Student: What is the target?

Tutor: A PRC-barrel domain-containing protein from Gloeobacterales, possibly just one domain of it. The site spans strands and loops, mixing hydrophobic side chains with aspartates.

Student: The target sequence is MLPAIDPLSFPDAAFVGDVLVVDVRGRHLGDVEGVQIKPARGVRAMLGDPLGRRNKPVESGPDRLTLTVAIDFDAYPGDRRLWVQSPAGDSNQLLLTVML

The starting minibinder, of 89 residues, is SAKIEAILEVIDVHLDILAQYPVGPPVNVVLTPFQSGIDVDNLADYAENFDVEYVRSKIERMSPEIREKFRARLEHYRALLRERLAAEQ

Modelled complex:
């Protein structure tokens, strides 16, 4: 079953130098094995909270997933598309606008 | 340098747009330890291709809390770039 992310659970803007730890909601998120963000210039997307930026546990389950998006100070401002990957395939794409 | 001055001008345009909106709730802006420096070449390229109407539309859609965070961050970057410009004299 393809993963799906509720767009309302994901922020639509972020700023250069930000590190966002986001708990997204959706369906079929329990076997997500990867996350992509394109264009990747100056940004990184990661499962969980590998940078240790928050005080509460990461979430991983069929309806909820923790993601981290790190945005470099030298990131080029503009739109990014982010999605997660499972053995069944890729999720819907989410819009993230990187602002100064 | 001319590059830093161009970036500062674009930051001021962003701040002028933000000033057109009501002041939002107070925010706690925490600048992260990933702040190592600003890549002047990359941001100067952005400044040359800057689309003010695109940015205006994005700011319009922001919540008041996000606008206040954006303003505080831009003021901080402006201060840092002004310091770098002075040091390069």
């Amino acid at each position: 079953m393809l993963p799906a992310i509720d767009p309302l659970s994901f922020p639509d803007a972020a700023f250069v130098g930000d590190v966002l730890v986001v708990d997204v909601r959706g369906r079929h998120l329990g076997d997500v094995e990867g996350v992509q963000i394109k264009p990747a210039r100056g940004v990184r997307a990661m499962l969980g909270d590998p940078l240790g930026r928050r005080n509460k546990p990461v979430e991983s389950g069929p309806d909820r997933l923790t993601l981290t998006v790190a945005i470099d100070f030298d990131a080029y401002p503009g739109d990014r598309r982010l999605w997660v990957q499972s053995p069944a395939g890729d999720s819907n794409q989410l819009l993230l606008t990187v602002m100064l | 340098s001319a590059k830093i001055e161009a970036i500062l001008e674009v930051i001021d345009v962003h701040l002028d747009i933000l000033a057109q909106y009501p002041v939002g709730p107070p925010v706690n802006v925490v600048l992260t330890p990933f702040q190592s420096g600003i890549d002047v070449d990359n941001l100067a390229d952005y400044a040359e291709n800057f689309d003010v109407e695109y940015v205006r539309s994005k700011i319009e859609r922001m919540s008041p809390e996000i606008r206040e965070k954006f303003r505080a961050r831009l003021e901080h970057y402006r201060a840092l770039l002004r310091e770098r410009l002075a040091a390069e004299q």

Tutor: Structures and outcomes alike are computer predictions, with no lab measurement behind them. Each trial is compared with the parent, the best design so far.

Student: Binder Lys58, in helix 3, forms a salt bridge with target Asp79, hydrogen-bonds to Thr97 and lies against Met99. Is Lys58Tyr predicted to bind more strongly?

Tutor: No, it appears to bind more weakly. No reliable pose emerges, but losing the positive charge beside Asp79 may contribute.

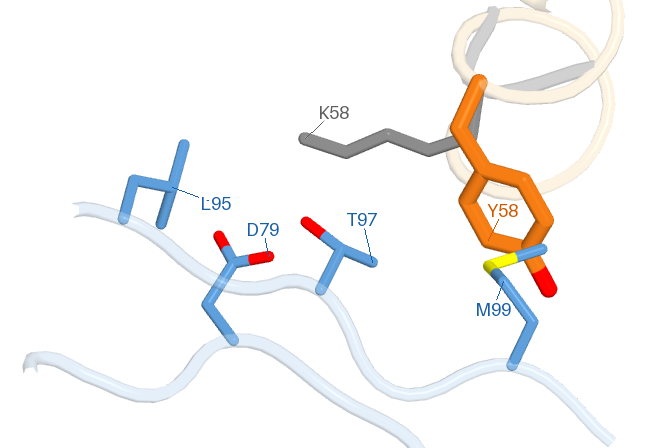
Lys58Tyr, overlaid on the parent's pose near Asp79, Thr97 and Met99, with the old side chain gray, the new one orange and target residues blue. Each close-up shows one of several predicted models, with close polar atoms joined by dashes; a bond that most other predictions lack is treated as absent in the text.

Student: Nearby, Tyr54 hydrogen-bonds to target Asp79. Is Tyr54Ala a neutral change?

Tutor: Yes, it is predicted to be neutral. Alanine makes no lasting contact, while binder Leu43 picks up target Pro77 and Leu100. The tyrosine's bond seems dispensable.

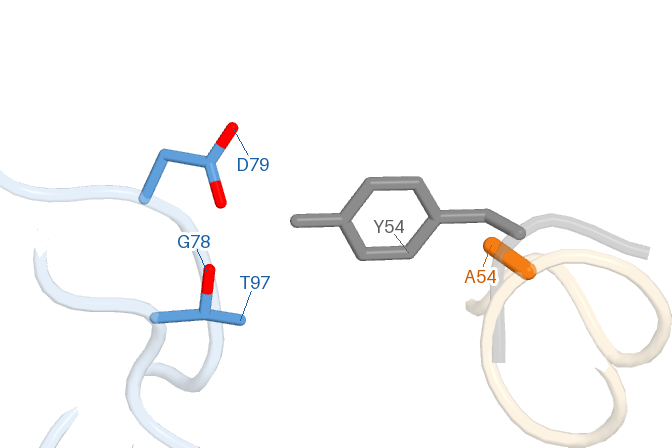
Tyr54Ala beside target Gly78, Asp79 and Thr97.

Student: In helix 2, Asn42 hydrogen-bonds to target Arg41 and the backbone of Asp74. How does Asn42Asp look?

Tutor: Very poor; predicted binding deteriorates sharply, with no dependable pose. A negative charge so near Asp74 is probably repelled.

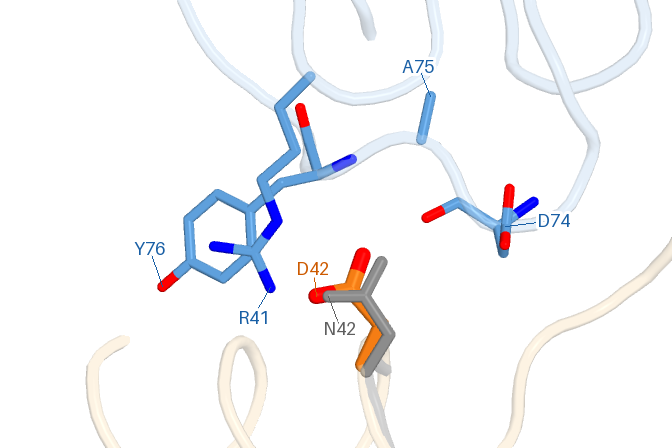
Asn42Asp, overlaid on the parent's pose near target Arg41, Asp74 and Tyr76.

Student: Binder Asp39 rests against that same Asp74. Is Asp39Ala expected to bind more strongly?

Tutor: Yes, it appears to, and it becomes the parent. Alanine only grazes target Phe73 and Asp74, so the gain likely comes from removing repulsion between like charges. Binder Thr32 also replaces Gln35 against Phe73.

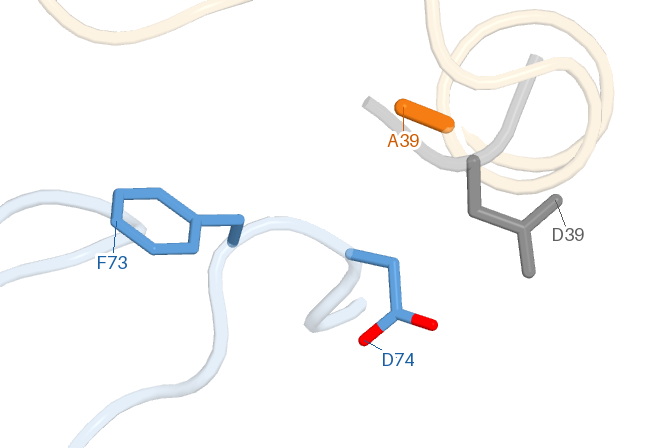
Asp39Ala beside target Phe73 and Asp74.

Student: In this parent, Lys58 contacts target Thr97 and Met99, and Met62, in a loop, touches Phe15. Is Lys58Arg + Met62Lys neutral?

Tutor: No, it is predicted to be detrimental. Arginine pairs with Asp79 and the new lysine hydrogen-bonds to Thr97, but the binder's salt bridges to Asp12 and Asp18 disappear. The losses may outweigh the gains, though neither substitution can be blamed individually.

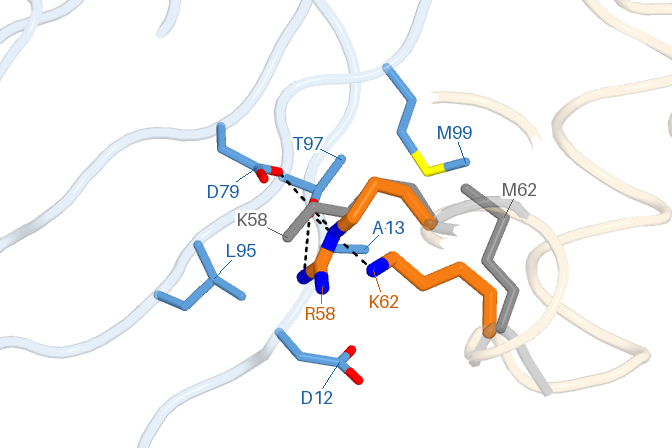
Lys58Arg + Met62Lys near target Ala13, Asp79 and Thr97, with the parent overlaid on the new pose.

Student: Arg61, in helix 3, makes that salt bridge to target Asp12. How does Arg61Phe look?

Tutor: Poor; modelled binding deteriorates. The ring finds no stable contact, and binder Met62 leaves Phe15. Asp12 presumably prefers a polar partner.

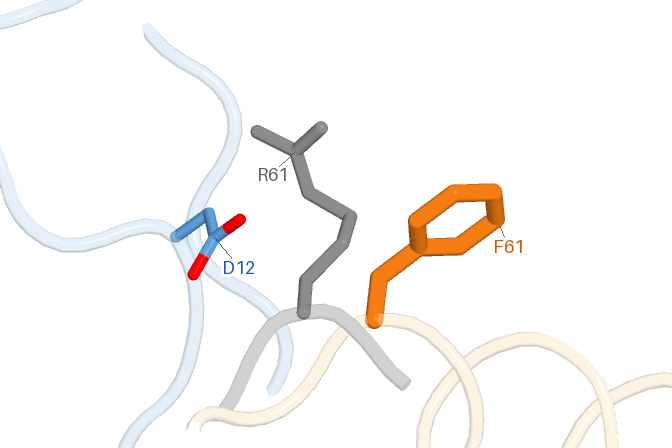
Arg61Phe beside target Asp12.

Student: Ile66, in helix 4, sits against target Phe15. Is Ile66Asp predicted to bind more strongly?

Tutor: No, it appears to bind far more weakly, and its placement is uncertain. A carboxylate probably fits badly between an aromatic ring and acidic Asp12.

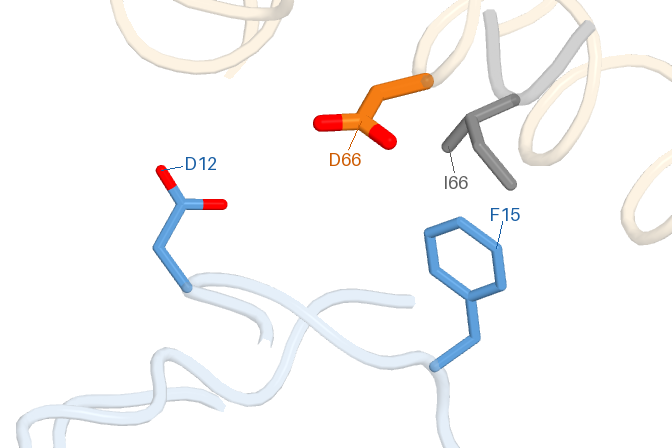
Ile66Asp near target Asp12 and Phe15.

Student: His14, in helix 1, only brushes target Leu100. Is His14Arg neutral?

Tutor: No, it is predicted to be severely detrimental, leaving no trustworthy pose. So faint a contact doesn't explain that, although a long, charged side chain might disturb nearby packing.

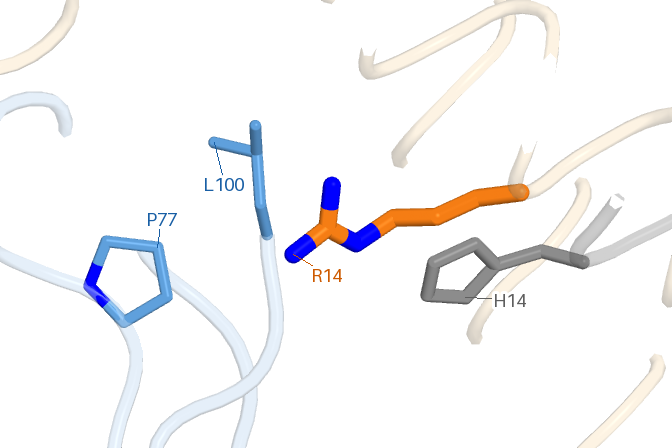
His14Arg near target Pro77 and Leu100.

Student: With Tyr54 on target Asp79 and Ile66 on Phe15, how does Tyr54Trp + Ile66Asn look?

Tutor: Very promising: predicted binding improves greatly, and both substitutions enter the parent. Tryptophan keeps a hydrogen bond to Asp79 while spreading over Gly78, Thr97 and Met99. Asparagine still touches Phe15 and hydrogen-bonds to Asp12, which binder Ser63's backbone also engages as Arg61 lets go. A broader ring and an uncharged donor both plausibly help, but their shares are unknown.

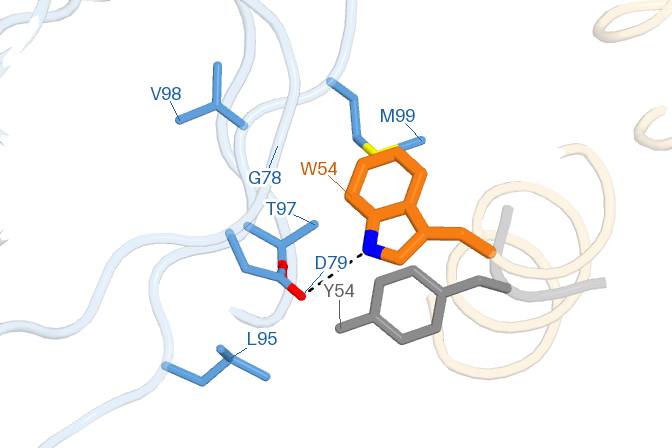
The Tyr54Trp substitution near target Gly78, Asp79, Thr97 and Met99.

Student: Lys69, in helix 4, lies on target Phe15 and pairs with Asp18. Is Lys69Gln expected to bind more strongly?

Tutor: No, it appears to bind more weakly. Glutamine loses the salt bridge and scarcely reaches Phe15. Lysine probably suits this spot because it offers a hydrocarbon stem to the ring and a charged tip to the acid.

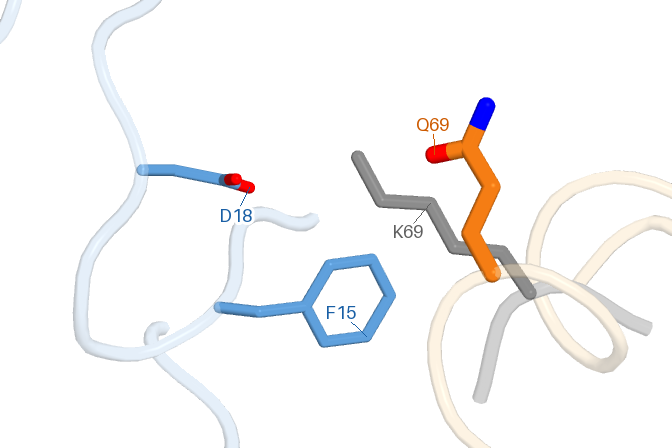
Lys69Gln beside target Phe15 and Asp18.

Student: Gly37, in helix 2, has no persistent contact with the target. Is Gly37Arg neutral?

Tutor: Yes, neutral in the prediction, so the parent stays. Arginine finds no partner either, suggesting this position lies outside the interface.

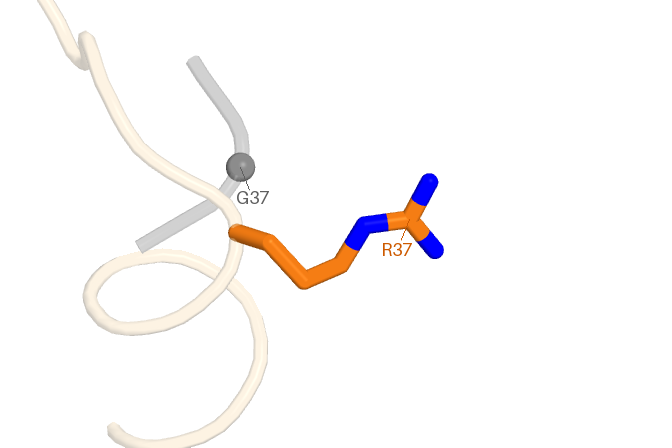
Gly37Arg, with no target residue close enough to draw.

Student: Its neighbor Ile38 leans on target Asp74. How does Ile38Arg look?

Tutor: Unremarkable, with predicted binding about the same, and it isn't kept. Arginine retains the contact and adds a salt bridge to Asp74. Perhaps that pairing only repays the cost of displacing water from both charges.

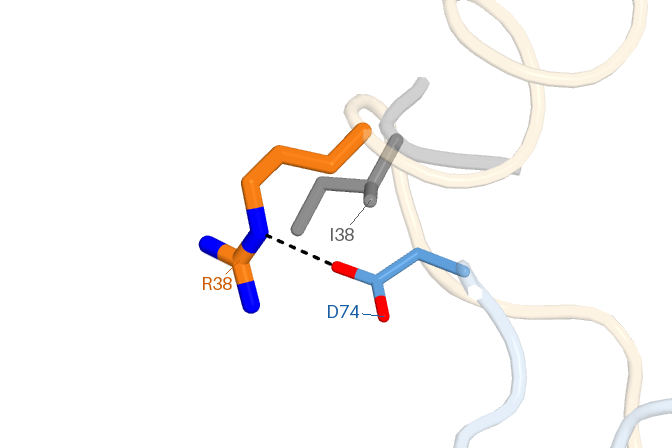
Ile38Arg beside target Asp74.

Student: Leu74, in the binder's helix 4, meets target Leu100. Is Leu74Ala predicted to bind more strongly?

Tutor: No, it appears to bind more weakly. Alanine falls short of Leu100, and although binder Ile11 now touches that residue, it apparently cannot replace the lost hydrophobic packing.

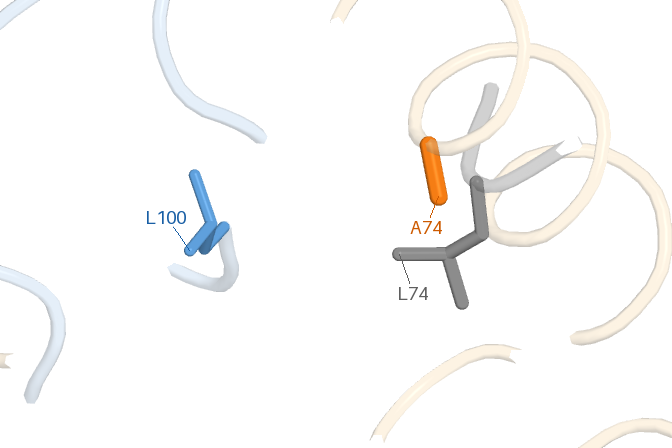
Leu74Ala beside target Leu100.

Student: Ser63's backbone and Asn66 both hydrogen-bond to target Asp12, and Asn66 touches Phe15. Is Ser63Trp + Asn66Arg neutral?

Tutor: No, it is expected to be highly detrimental, and no convincing pose forms. Larger side chains may crowd this corner, but either substitution, or both, could be responsible.

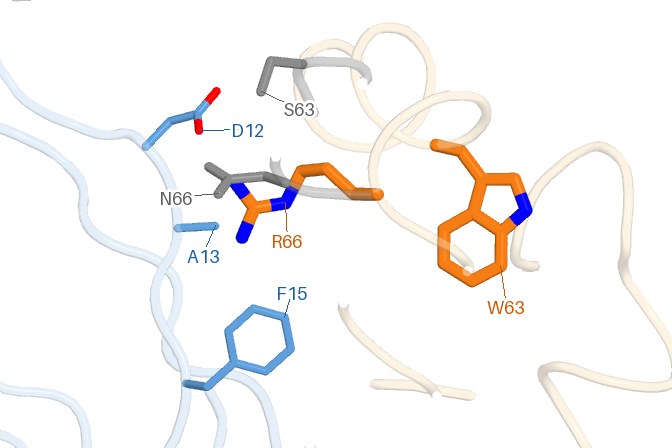
Ser63Trp + Asn66Arg near target Asp12, Ala13 and Phe15.

Student: Asn42 still hydrogen-bonds to the backbone of target Asp74. How does Asn42Val look?

Tutor: Promising: modelled binding improves, making this the parent. Valine gives up the hydrogen bond and nestles against Asp74 and Tyr76. Given aspartate's result here, the spot seems to favor nonpolar packing and reject negative charge.

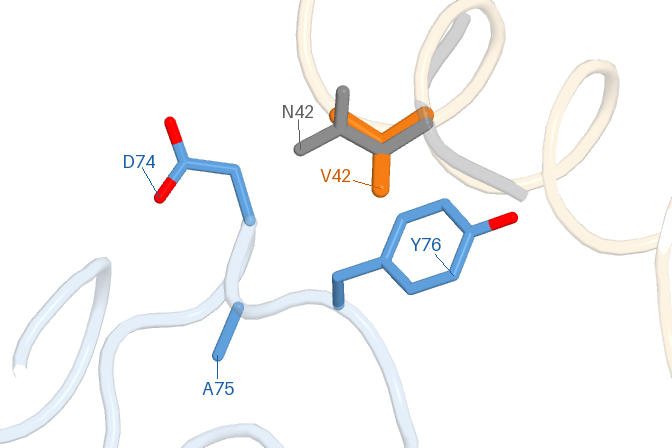
Asn42Val beside target Asp74, Ala75 and Tyr76.

Student: Ala39 hardly reaches target Phe73, while Lys69 holds Phe15 and Asp18. Is Ala39Leu + Lys69Ala predicted to bind more strongly?

Tutor: No, it appears to bind more weakly. Leucine reaches Asp74, but the new alanine loses the Asp18 salt bridge and most of the Phe15 contact. That echoes Lys69Gln, so losing lysine is a plausible cause, though leucine's own effect is unresolved.

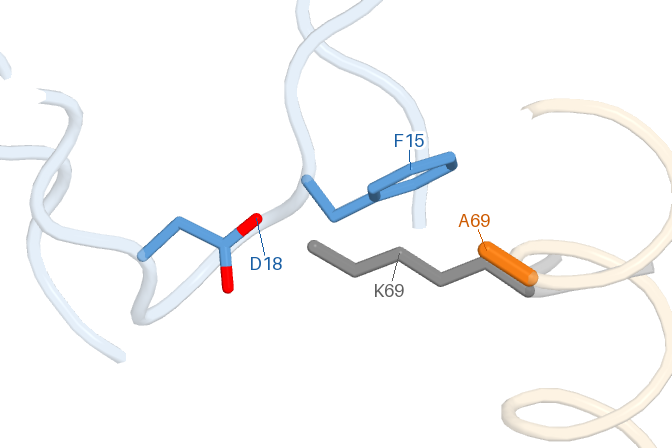
The Lys69Ala substitution beside target Phe15 and Asp18.

Student: Trp54 covers target Gly78, Thr97 and Met99 and hydrogen-bonds to Asp79. Is Trp54Lys neutral?

Tutor: No, it is predicted to be strongly detrimental. Lysine forms a salt bridge with Asp79, but the ring's packing vanishes, as does Lys58's own bridge to that aspartate. Since tyrosine was dispensable earlier, tryptophan's broad surface probably matters more than simply pairing with Asp79.

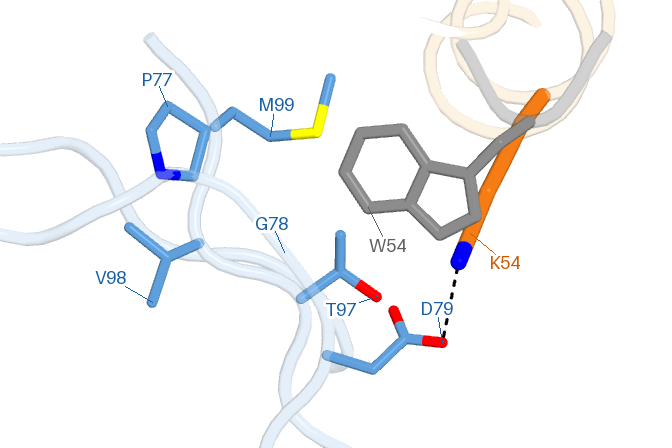
Trp54Lys near target Gly78, Asp79, Thr97 and Met99.

Student: Which design is best overall?

Tutor: The one carrying Asp39Ala + Asn42Val + Tyr54Trp + Ile66Asn. It is predicted to bind far better than the start, with a confidently modelled interface. Its sequence is SAKIEAILEVIDVHLDILAQYPVGPPVNVVLTPFQSGIAVDVLADYAENFDVEWVRSKIERMSPENREKFRARLEHYRALLRERLAAEQ

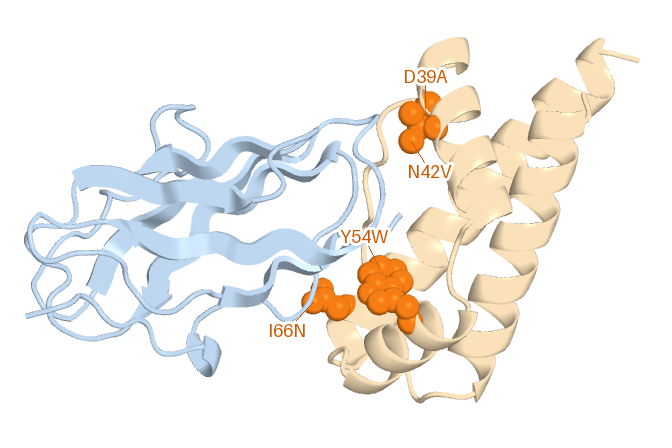
The final complex, with the target pale blue, the binder pale orange and side chains that differ from the start as orange spheres.

Student: So what does this target want from a binder?

Tutor: The predictions favor hydrophobic cover edged with well-placed polar partners. Binder Trp54 supplies a broad ring over target Gly78, Thr97 and Met99, with Lys58 alongside pairing with Asp79. Binder Leu74 provides aliphatic bulk against target Leu100, and Val42 a compact nonpolar surface against Tyr76. Binder Tyr46, Phe70 and Arg73 also line the interface, though no trial varies them.

Around target Phe15, the predictions favor lysine at binder position 69, reaching Asp18, and a polar partner for Asp12, supplied by Asn66 and the backbone of Ser63.

They disfavor acids at binder positions 39, 42 and 66, all near target aspartates, as well as arginine at 14, tyrosine at 58 and enlarging 63 and 66 together. An added salt bridge alone brings no predicted gain at 38, and at 54 it is a poor trade for the ring's packing.